User: How does an antibody complement a largely helical surface where acidic side chains lie among lysines and arginines, so that a charge suited to one neighbor may repel the next? The target is the D-alanyl carrier protein from Bacillota.

Target: MLKMEEKILDLLEEICEDDIIREERDMDLFEEDILDSLGFAELLTRIEEETGVIISPSEVVRDDINTVNKILELVKSKKQG

Starting antibody Fv: VH: QVQLQESGPGLVKPSETLSLTCTVSGFSGSTIYPHWVRQAPGKGLEWLGVIMKRGTTFYNTPFTSRLTISVDTSKNQFSLKLSSVTAADTAVYYCAREFPFGLDHWGQGTLVTVSS VL: EIVLTQSPDFQSVTPKEKVTITCRASQSVENEVHWYQQKPDQSPKLLIKHVSVLESGIPSRFSGSGSGTDFTLTINSLEAEDAATYYCQQDYSDADTFGQGTKLEIK

The two are predicted to dock like this:
């Protein structure tokens, strides 16, 4: 598991207050009420702080970021360019 | 302010285990990633490893078989064990903290000499 | 392993001159480069994170630039207190690495 991935998982667990996000990587976080709009805004701020990756809320739609795996992939793609 | 202090024996015999502790004070409860870095006399910085919040460790490749980093959150301490040491392991050992990026706080360093 | 190669290894410089130190990565590390200053008998000190972001309390004469594989630390008007060894670091990979260091001395 990549070191960056582990930091994002730590962050998600902290914001969601639930370690299920480490096990259920493809679960819809919004439909399951694990993450809401406020938590997502916090996530984007913290991703910038922890990784330097800036993700504008206006450049993503809910389906791009509604699972742990999608969030991880979005961060990886932004770092590459 | 966050402060880090290394402690442990300054002299270790070859083939034995080097063991160090870093005590963290002034900690605010923010997520912190503890690192160990060393510097042989007159040489550059060498990263040893980090331990993640859930206990996963990442070690510099030459050290993967000899290095253990662990955390005791009840004491605000983290530790380093390096087994089977030789004279090449003589160095100043630093503990450092990462948050949010870069190693923004360092201990003062402690010299460990490996000698018979 | 990602190798960081600094240039030069050593530089003797006159106060008020501009100093440029380079760091070249053996493969892309994107923007995951940080710079440290280490004075004799002291712990390293974080100067710059993520290529170009100055750490709190660091004088504005320090700046950084670059991306991918080529990075630069600049001191725009060297002061005597800047005599030190400088290290770049990448944390893009799962194992961090440091450059070999660049020692600056005052002429």
């Amino acid at each position: 598991m990549l070191k960056m991935e582990e930091k994002i998982l730590d962050l998600l667990e902290e914001i969601c207050e639930d370690d299920i996000i480490r096990e259920e990587r493809d679960m819809d976080l919004f439909e399951e009420d694990i993450l809401d709009s406020l938590g997502f805004a916090e996530l984007l701020t913290r991703i910038e702080e922890e990784t330097g990756v800036i993700i504008s809320p206006s450049e993503v739609v809910r389906d791009d970021i509604n699972t742990v795996n999608k969030i991880l992939e979005l961060v990886k793609s932004k770092k590459q360019g | 302010q966050v402060q880090l202090q290394e402690s442990g024996p300054g002299l270790v015999k070859p083939s034995e285990t080097l063991s160090l502790t870093c005590t963290v004070s002034g900690f605010s409860g923010s997520t912190i990633y503890p690192h160990w870095v060393r510097q042989a006399p007159g040489k550059g910085l060498e990263w040893l490893g980090v331990i993640m919040k859930r206990g996963t460790t990442f070690y510099n490749t030459p050290f993967t078989s000899r290095l253990t980093i662990s955390v005791d959150t009840s004491k605000n301490q983290f530790s380093l064990k390096l087994s089977s040491v030789t004279a090449a392991d003589t160095a100043v050992y630093y503990c450092a903290r990462e948050f949010p990026f870069g190693l923004d706080h360092w201990g003062q360093g402690t010299l460990v000499t490996v000698s018979s | 392993e990602i190798v960081l190669t600094q240039s030069p290894d050593f530089q003797s410089v006159t106060p008020k001159e501009k100093v440029t130190i380079t760091c070249r990565a053996s493969q892309s590390v994107e923007n995951e480069v940080h710079w440290y200053q280490q004075k004799p008998d002291q712990s390293p000190k974080l100067l710059i994170k993520h290529v170009s972001v100055l750490e709190s309390g660091i004088p504005s004469r320090f700046s950084g630039s670059g991306s991918g594989t080529d990075f630069t630390l600049t001191i725009n008007s060297l002061e005597a207190e800047d005599a030190a060894t400088y290290y770049c670091q990448q944390d893009y990979s799962d194992a961090d690495t440091f450059g070999q260091g660049t020692k600056l001395e005052i002429k």

Advisor: It has to balance charge pairing, hydrogen bonding and packing. Every structure and binding outcome here is computed, with no measurement behind it. HC and LC mark the antibody's heavy and light chain residues, and unmarked residues are the target's. Numbering is sequential along each chain. Each mutant is compared with the reference, the best design so far.

User: What does HC E98D do in CDR-H3?

Advisor: It ranks about the same as the start, which remains the reference. The shorter acid keeps the salt bridge to K7, though HC M52 loses contact with E6.

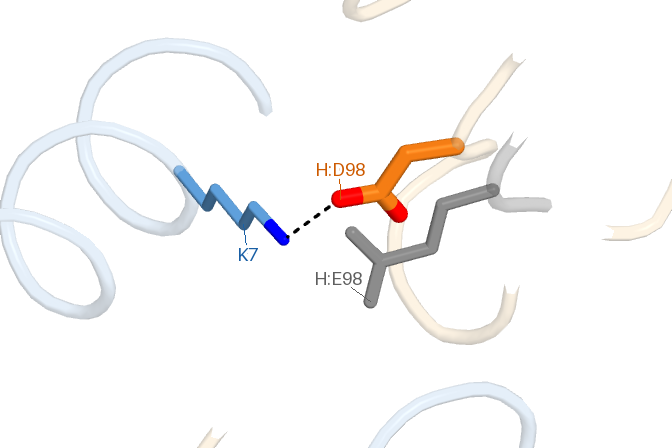
HC E98D is shown near K7, with the old side chain gray, the new one orange and the target blue. Throughout, dashed lines are the polar contacts of just the one model drawn; a bond that most other predictions lack is treated as absent in the text.

User: And LC S93W in CDR-L3?

Advisor: Predicted binding is essentially unchanged, so serine stays. Its backbone hydrogen bond to K3 gives way to tryptophan packing against M1. LC D94 gains a backbone bond to K3, which may compensate.

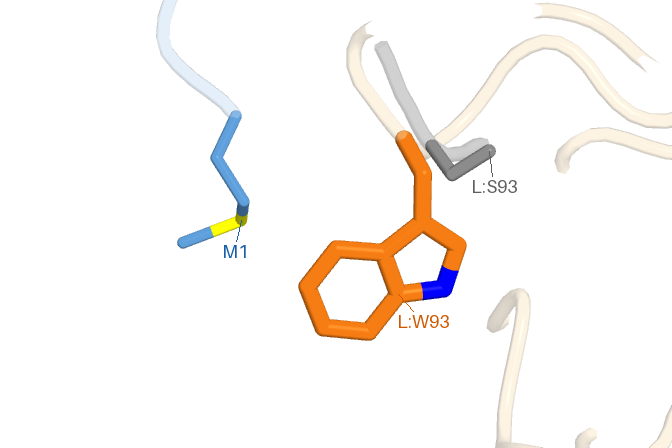
LC S93W is shown beside target M1.

User: What about HC P100R/LC E32D?

Advisor: This mutant ranks better and becomes the reference. In CDR-H3, proline only grazes E50, whereas arginine lies against E49 and forms a salt bridge with it. In CDR-L1, aspartate preserves glutamate's bridge to K79. HC M52 loses contact with K7. The added charge pair is a plausible benefit, but this comparison cannot separate the two changes.

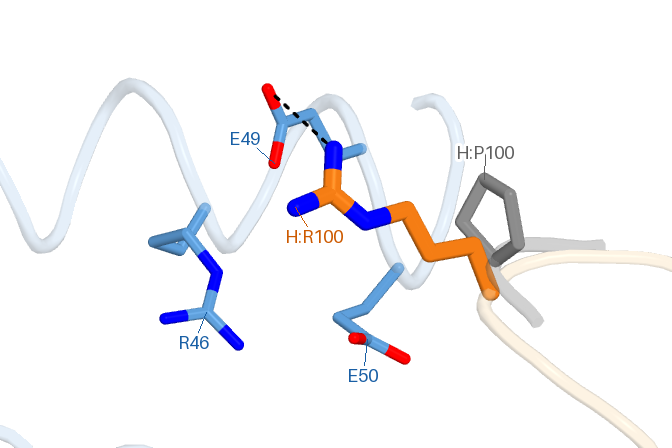
HC P100R is shown with target R46, E49 and E50.

User: How does LC Y92E/LC D96Y fare?

Advisor: It is predicted to bind worse, and neither change is kept. LC Y92 rests against M1, while glutamate only brushes M1 and K79. Tyrosine at LC 96 touches K3 but cannot replace aspartate's salt bridge to it. LC H50 gains contact with G52, and LC E30 loses its hydrogen bond to the Q80 backbone. Either CDR-L3 change could be responsible.

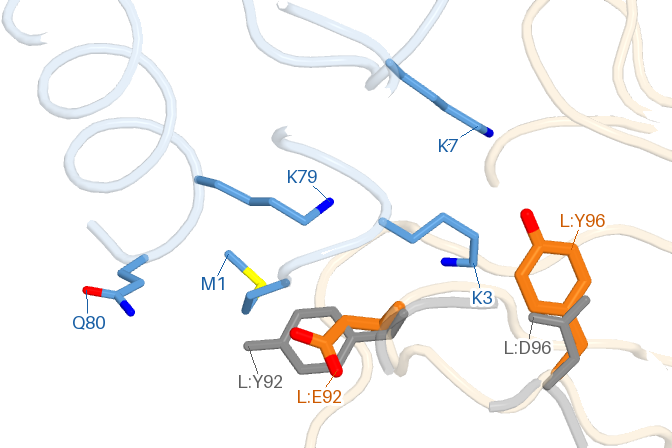
LC Y92E/LC D96Y is shown with target M1, K3, K7, K79 and Q80.

User: And LC D94W, in the same loop?

Advisor: It is expected to be a far weaker binder, so aspartate stays. Aspartate hydrogen-bonds to the backbone of M1, L2 and K3 and nestles against L2, whereas tryptophan hardly reaches L2 or K3. HC M52 also loses K3, although LC Y92 gains a backbone bond with M1. A small carboxylate probably suits the exposed backbone NH groups where this helix begins, and an indole cannot imitate it.

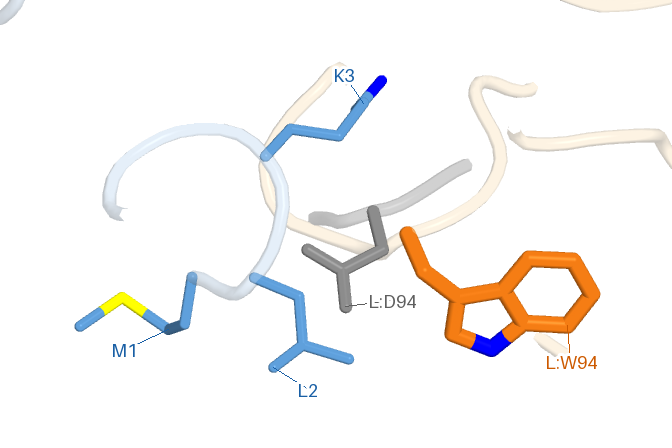
LC D94W is shown with target M1, L2 and K3.

User: What happens with HC E98L?

Advisor: It ranks level with the reference and is not adopted. Leucine gives up the K7 salt bridge for a glancing contact, and the bonds from HC T31 to E14 and LC E30 to Q80 disappear. The bridge may be worth little overall, perhaps because pairing charges means stripping water from them.

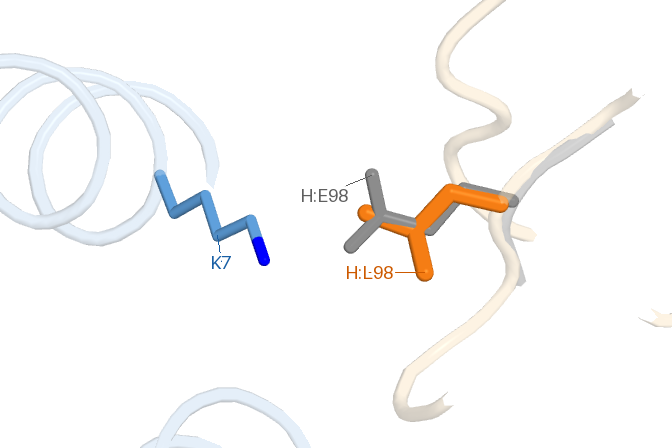
HC E98L is shown near target K7.

User: How about HC Y33R in CDR-H1?

Advisor: It is predicted to bind about as well, so tyrosine stays. Arginine retains packing against K7, despite their like charges, and trades the D10 hydrogen bond for an E50 salt bridge. HC M52 regains K7, while HC T31 and LC E30 lose their bonds to E14 and Q80. Gains and losses seem to cancel.

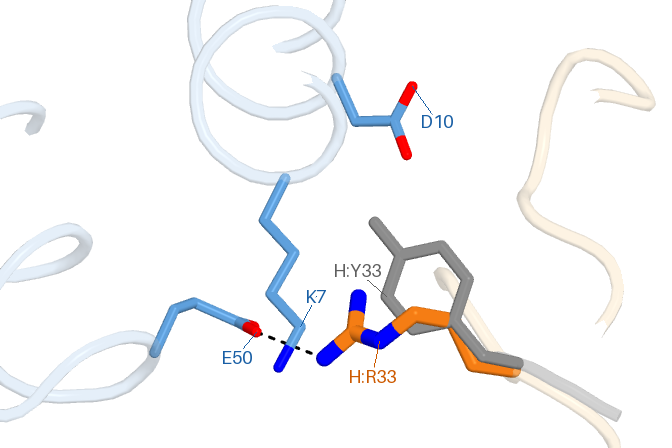
HC Y33R is shown with target K7, D10 and E50.

User: And LC E30Q in CDR-L1?

Advisor: The ranking holds steady, and so does the reference. Glutamine lies against K79 as glutamate does, with its hydrogen bond moving from the backbone of Q80 to that of K79. The negative charge appears dispensable.

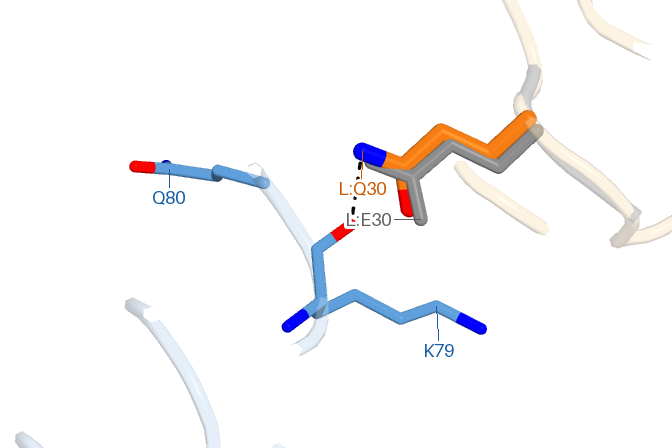
LC E30Q is shown with target K79 and Q80.

User: What does HC Y33K do?

Advisor: It ranks worse and is dropped. Lysine bridges to E50 but keeps neither tyrosine's K7 packing nor its D10 bond. HC K53 also leaves D10, and the bonds to E14 and Q80 go again. Since tyrosine and arginine both lie against K7, a broad, flat group may matter here.

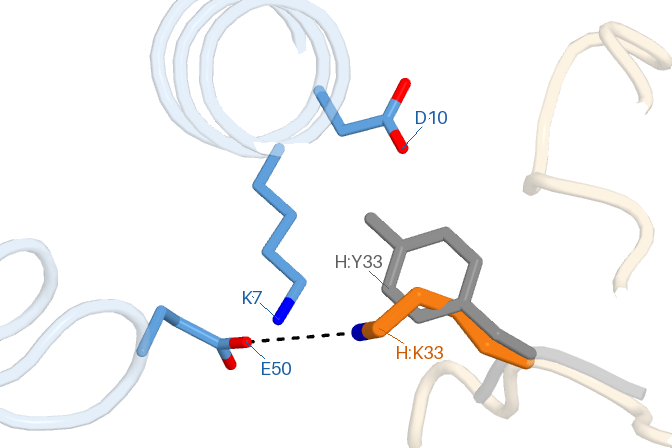
HC Y33K is shown with target K7, D10 and E50.

User: What about HC F101Y in CDR-H3?

Advisor: Expected binding is similar, and the reference stands. The ring's contacts shift from T51 and G52 to E49, LC H50 picks up G52, and LC E30 loses its Q80 bond. The added hydroxyl finds no hydrogen bond to the target.

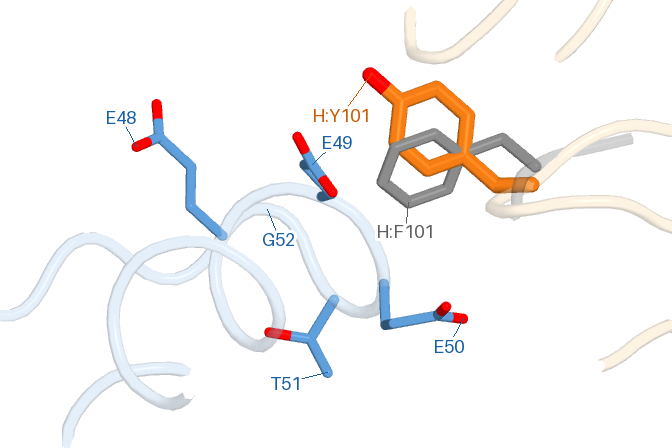
HC F101Y is shown with target E48, E49, E50, T51 and G52.

User: How does HC R54H/HC F58E fare in CDR-H2?

Advisor: A weaker binder is expected, so both changes are discarded. Histidine replaces arginine's salt bridges to E13 and D19 with hydrogen bonds to E13 and R22. Glutamate merely skims L2, where phenylalanine covers L2, K3 and E6. Elsewhere, contacts with K7 and K3 are gained and the Q80 bond is lost. The cost could come from the missing bridges, the missing ring or both.

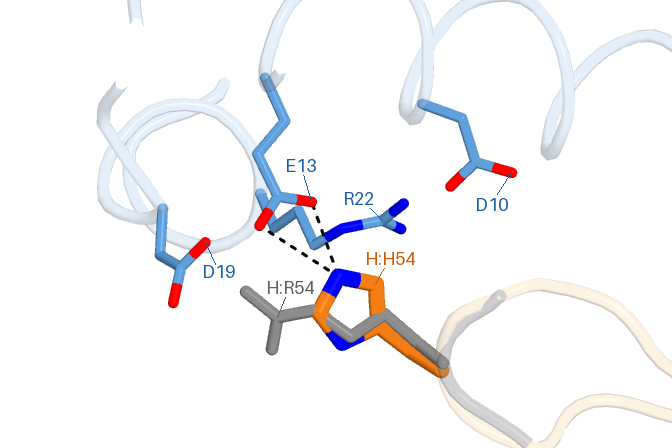
HC R54H is shown with target D10, E13, D19 and R22.

User: And LC E30S?

Advisor: It is predicted to bind better and is carried forward. Serine only brushes K79 and lacks glutamate's bond to Q80, while HC M52 regains K7. These contacts do not readily explain the gain. Glutamine also removes the charge, without benefit, so smaller size may be what helps.

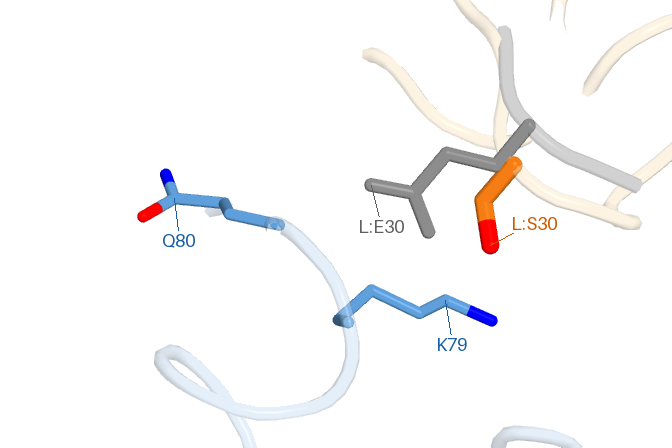
LC E30S is shown with target K79 and Q80.

User: What happens with HC F58N?

Advisor: This mutant ranks worse, so phenylalanine stays. Asparagine makes no lasting contact in place of the ring's packing against L2, K3 and E6. That patch probably favors a large nonpolar partner, since even lysine and glutamate offer hydrocarbon stems to lie against.

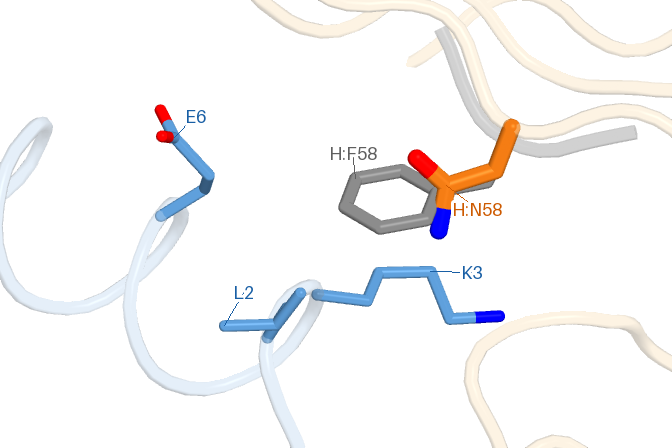
HC F58N is shown with target L2, K3 and E6.

User: And HC F101N?

Advisor: Predicted binding hardly moves, and the reference is retained. A hydrogen bond to the E50 backbone replaces ring packing along E49 through G52, suggesting that this ring contributes little on balance.

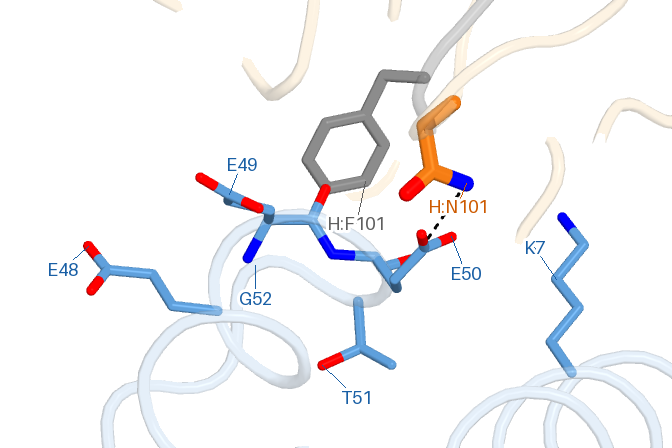
HC F101N is shown with target K7 and E48 through G52.

User: What about HC F101A?

Advisor: It is expected to be a stronger binder and becomes the reference. Alanine surrenders the ring's packing and only grazes E49 and E50. However, HC R100 now settles against R46 and E50, and LC N31 hydrogen-bonds to the G52 backbone. A very small residue may let its neighbors approach in a way that phenylalanine, tyrosine and asparagine do not.

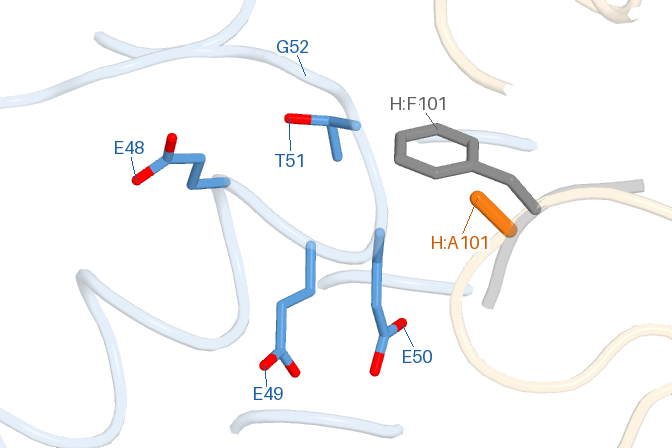
HC F101A is shown with target E48 through G52.

User: How does LC V51A fare in CDR-L2?

Advisor: It ranks about the same and is not kept. Neither side chain consistently reaches the target, and a new bond from LC H50 to the G52 backbone brings no evident advantage.

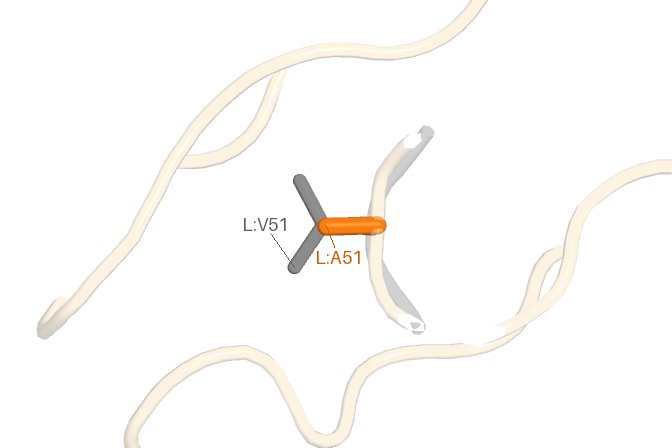
LC V51A is shown with no target residue close enough to draw.

User: And HC R54K?

Advisor: It is predicted to bind comparably, so arginine remains. Lysine loses the D19 bridge but keeps the one to E13, and still lies against the like-charged R22. One bridge from a long cation appears sufficient.

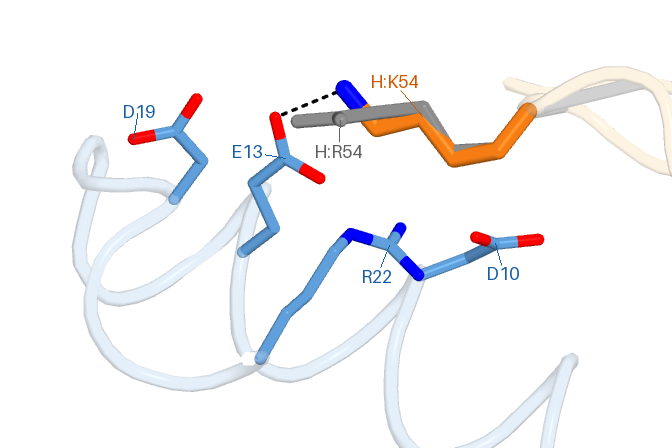
HC R54K is shown with target D10, E13, D19 and R22.

User: What does HC R100P do?

Advisor: Restoring proline leaves the ranking about even, and the reference keeps arginine. Proline rests against E49, replacing the salt bridge there and the packing against R46 and E50. It also removes a positive charge near R46, which may offset those losses. Arginine thus looks dispensable in this background, although that does not establish LC E32D as the source of the earlier gain.

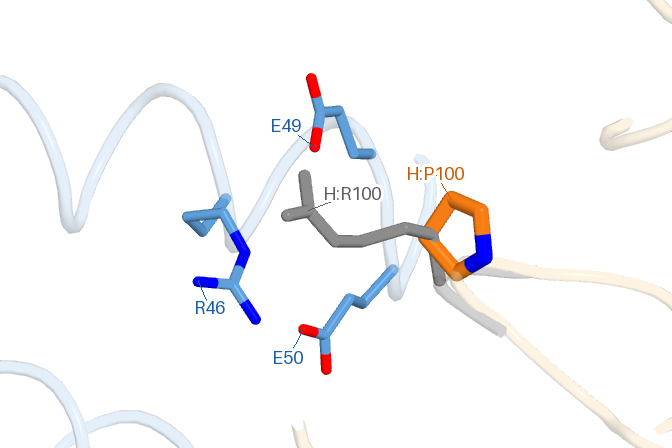
HC R100P is shown with target R46, E49 and E50.

User: Which design ranks best overall?

Advisor: The one carrying HC P100R/HC F101A/LC E30S/LC E32D ranks far better than the start, and its interface is predicted with confidence.

Its sequence: VH: QVQLQESGPGLVKPSETLSLTCTVSGFSGSTIYPHWVRQAPGKGLEWLGVIMKRGTTFYNTPFTSRLTISVDTSKNQFSLKLSSVTAADTAVYYCAREFRAGLDHWGQGTLVTVSS VL: EIVLTQSPDFQSVTPKEKVTITCRASQSVSNDVHWYQQKPDQSPKLLIKHVSVLESGIPSRFSGSGSGTDFTLTINSLEAEDAATYYCQQDYSDADTFGQGTKLEIK

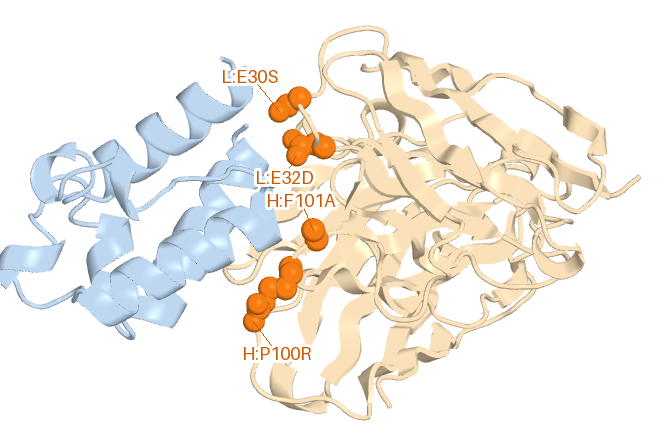
The final complex is shown with the target pale blue, the antibody pale orange and side chains that differ from the start as orange spheres.

User: So what does this target want from a binder?

Advisor: Most clearly, the predictions favor aspartate at LC 94 for the backbone of M1 through K3, and an aromatic ring at HC 58 over L2, K3 and E6. They also favor tyrosine or arginine at HC 33 against K7. Arginine or lysine at HC 54 pairs with E13, and an acid at LC 32 pairs with K79, though neither charge is ever removed on its own. LC Y92 on M1 and LC D96 on K3 look worth keeping, on evidence from a combined change.

Small side chains are favored at two positions, alanine at HC 101 and serine at LC 30, even though they touch the target less. The salt bridges from HC 98 and HC 100 each appear optional. The predictions argue against a bulky ring at LC 94, a small polar residue at HC 58 and lysine at HC 33.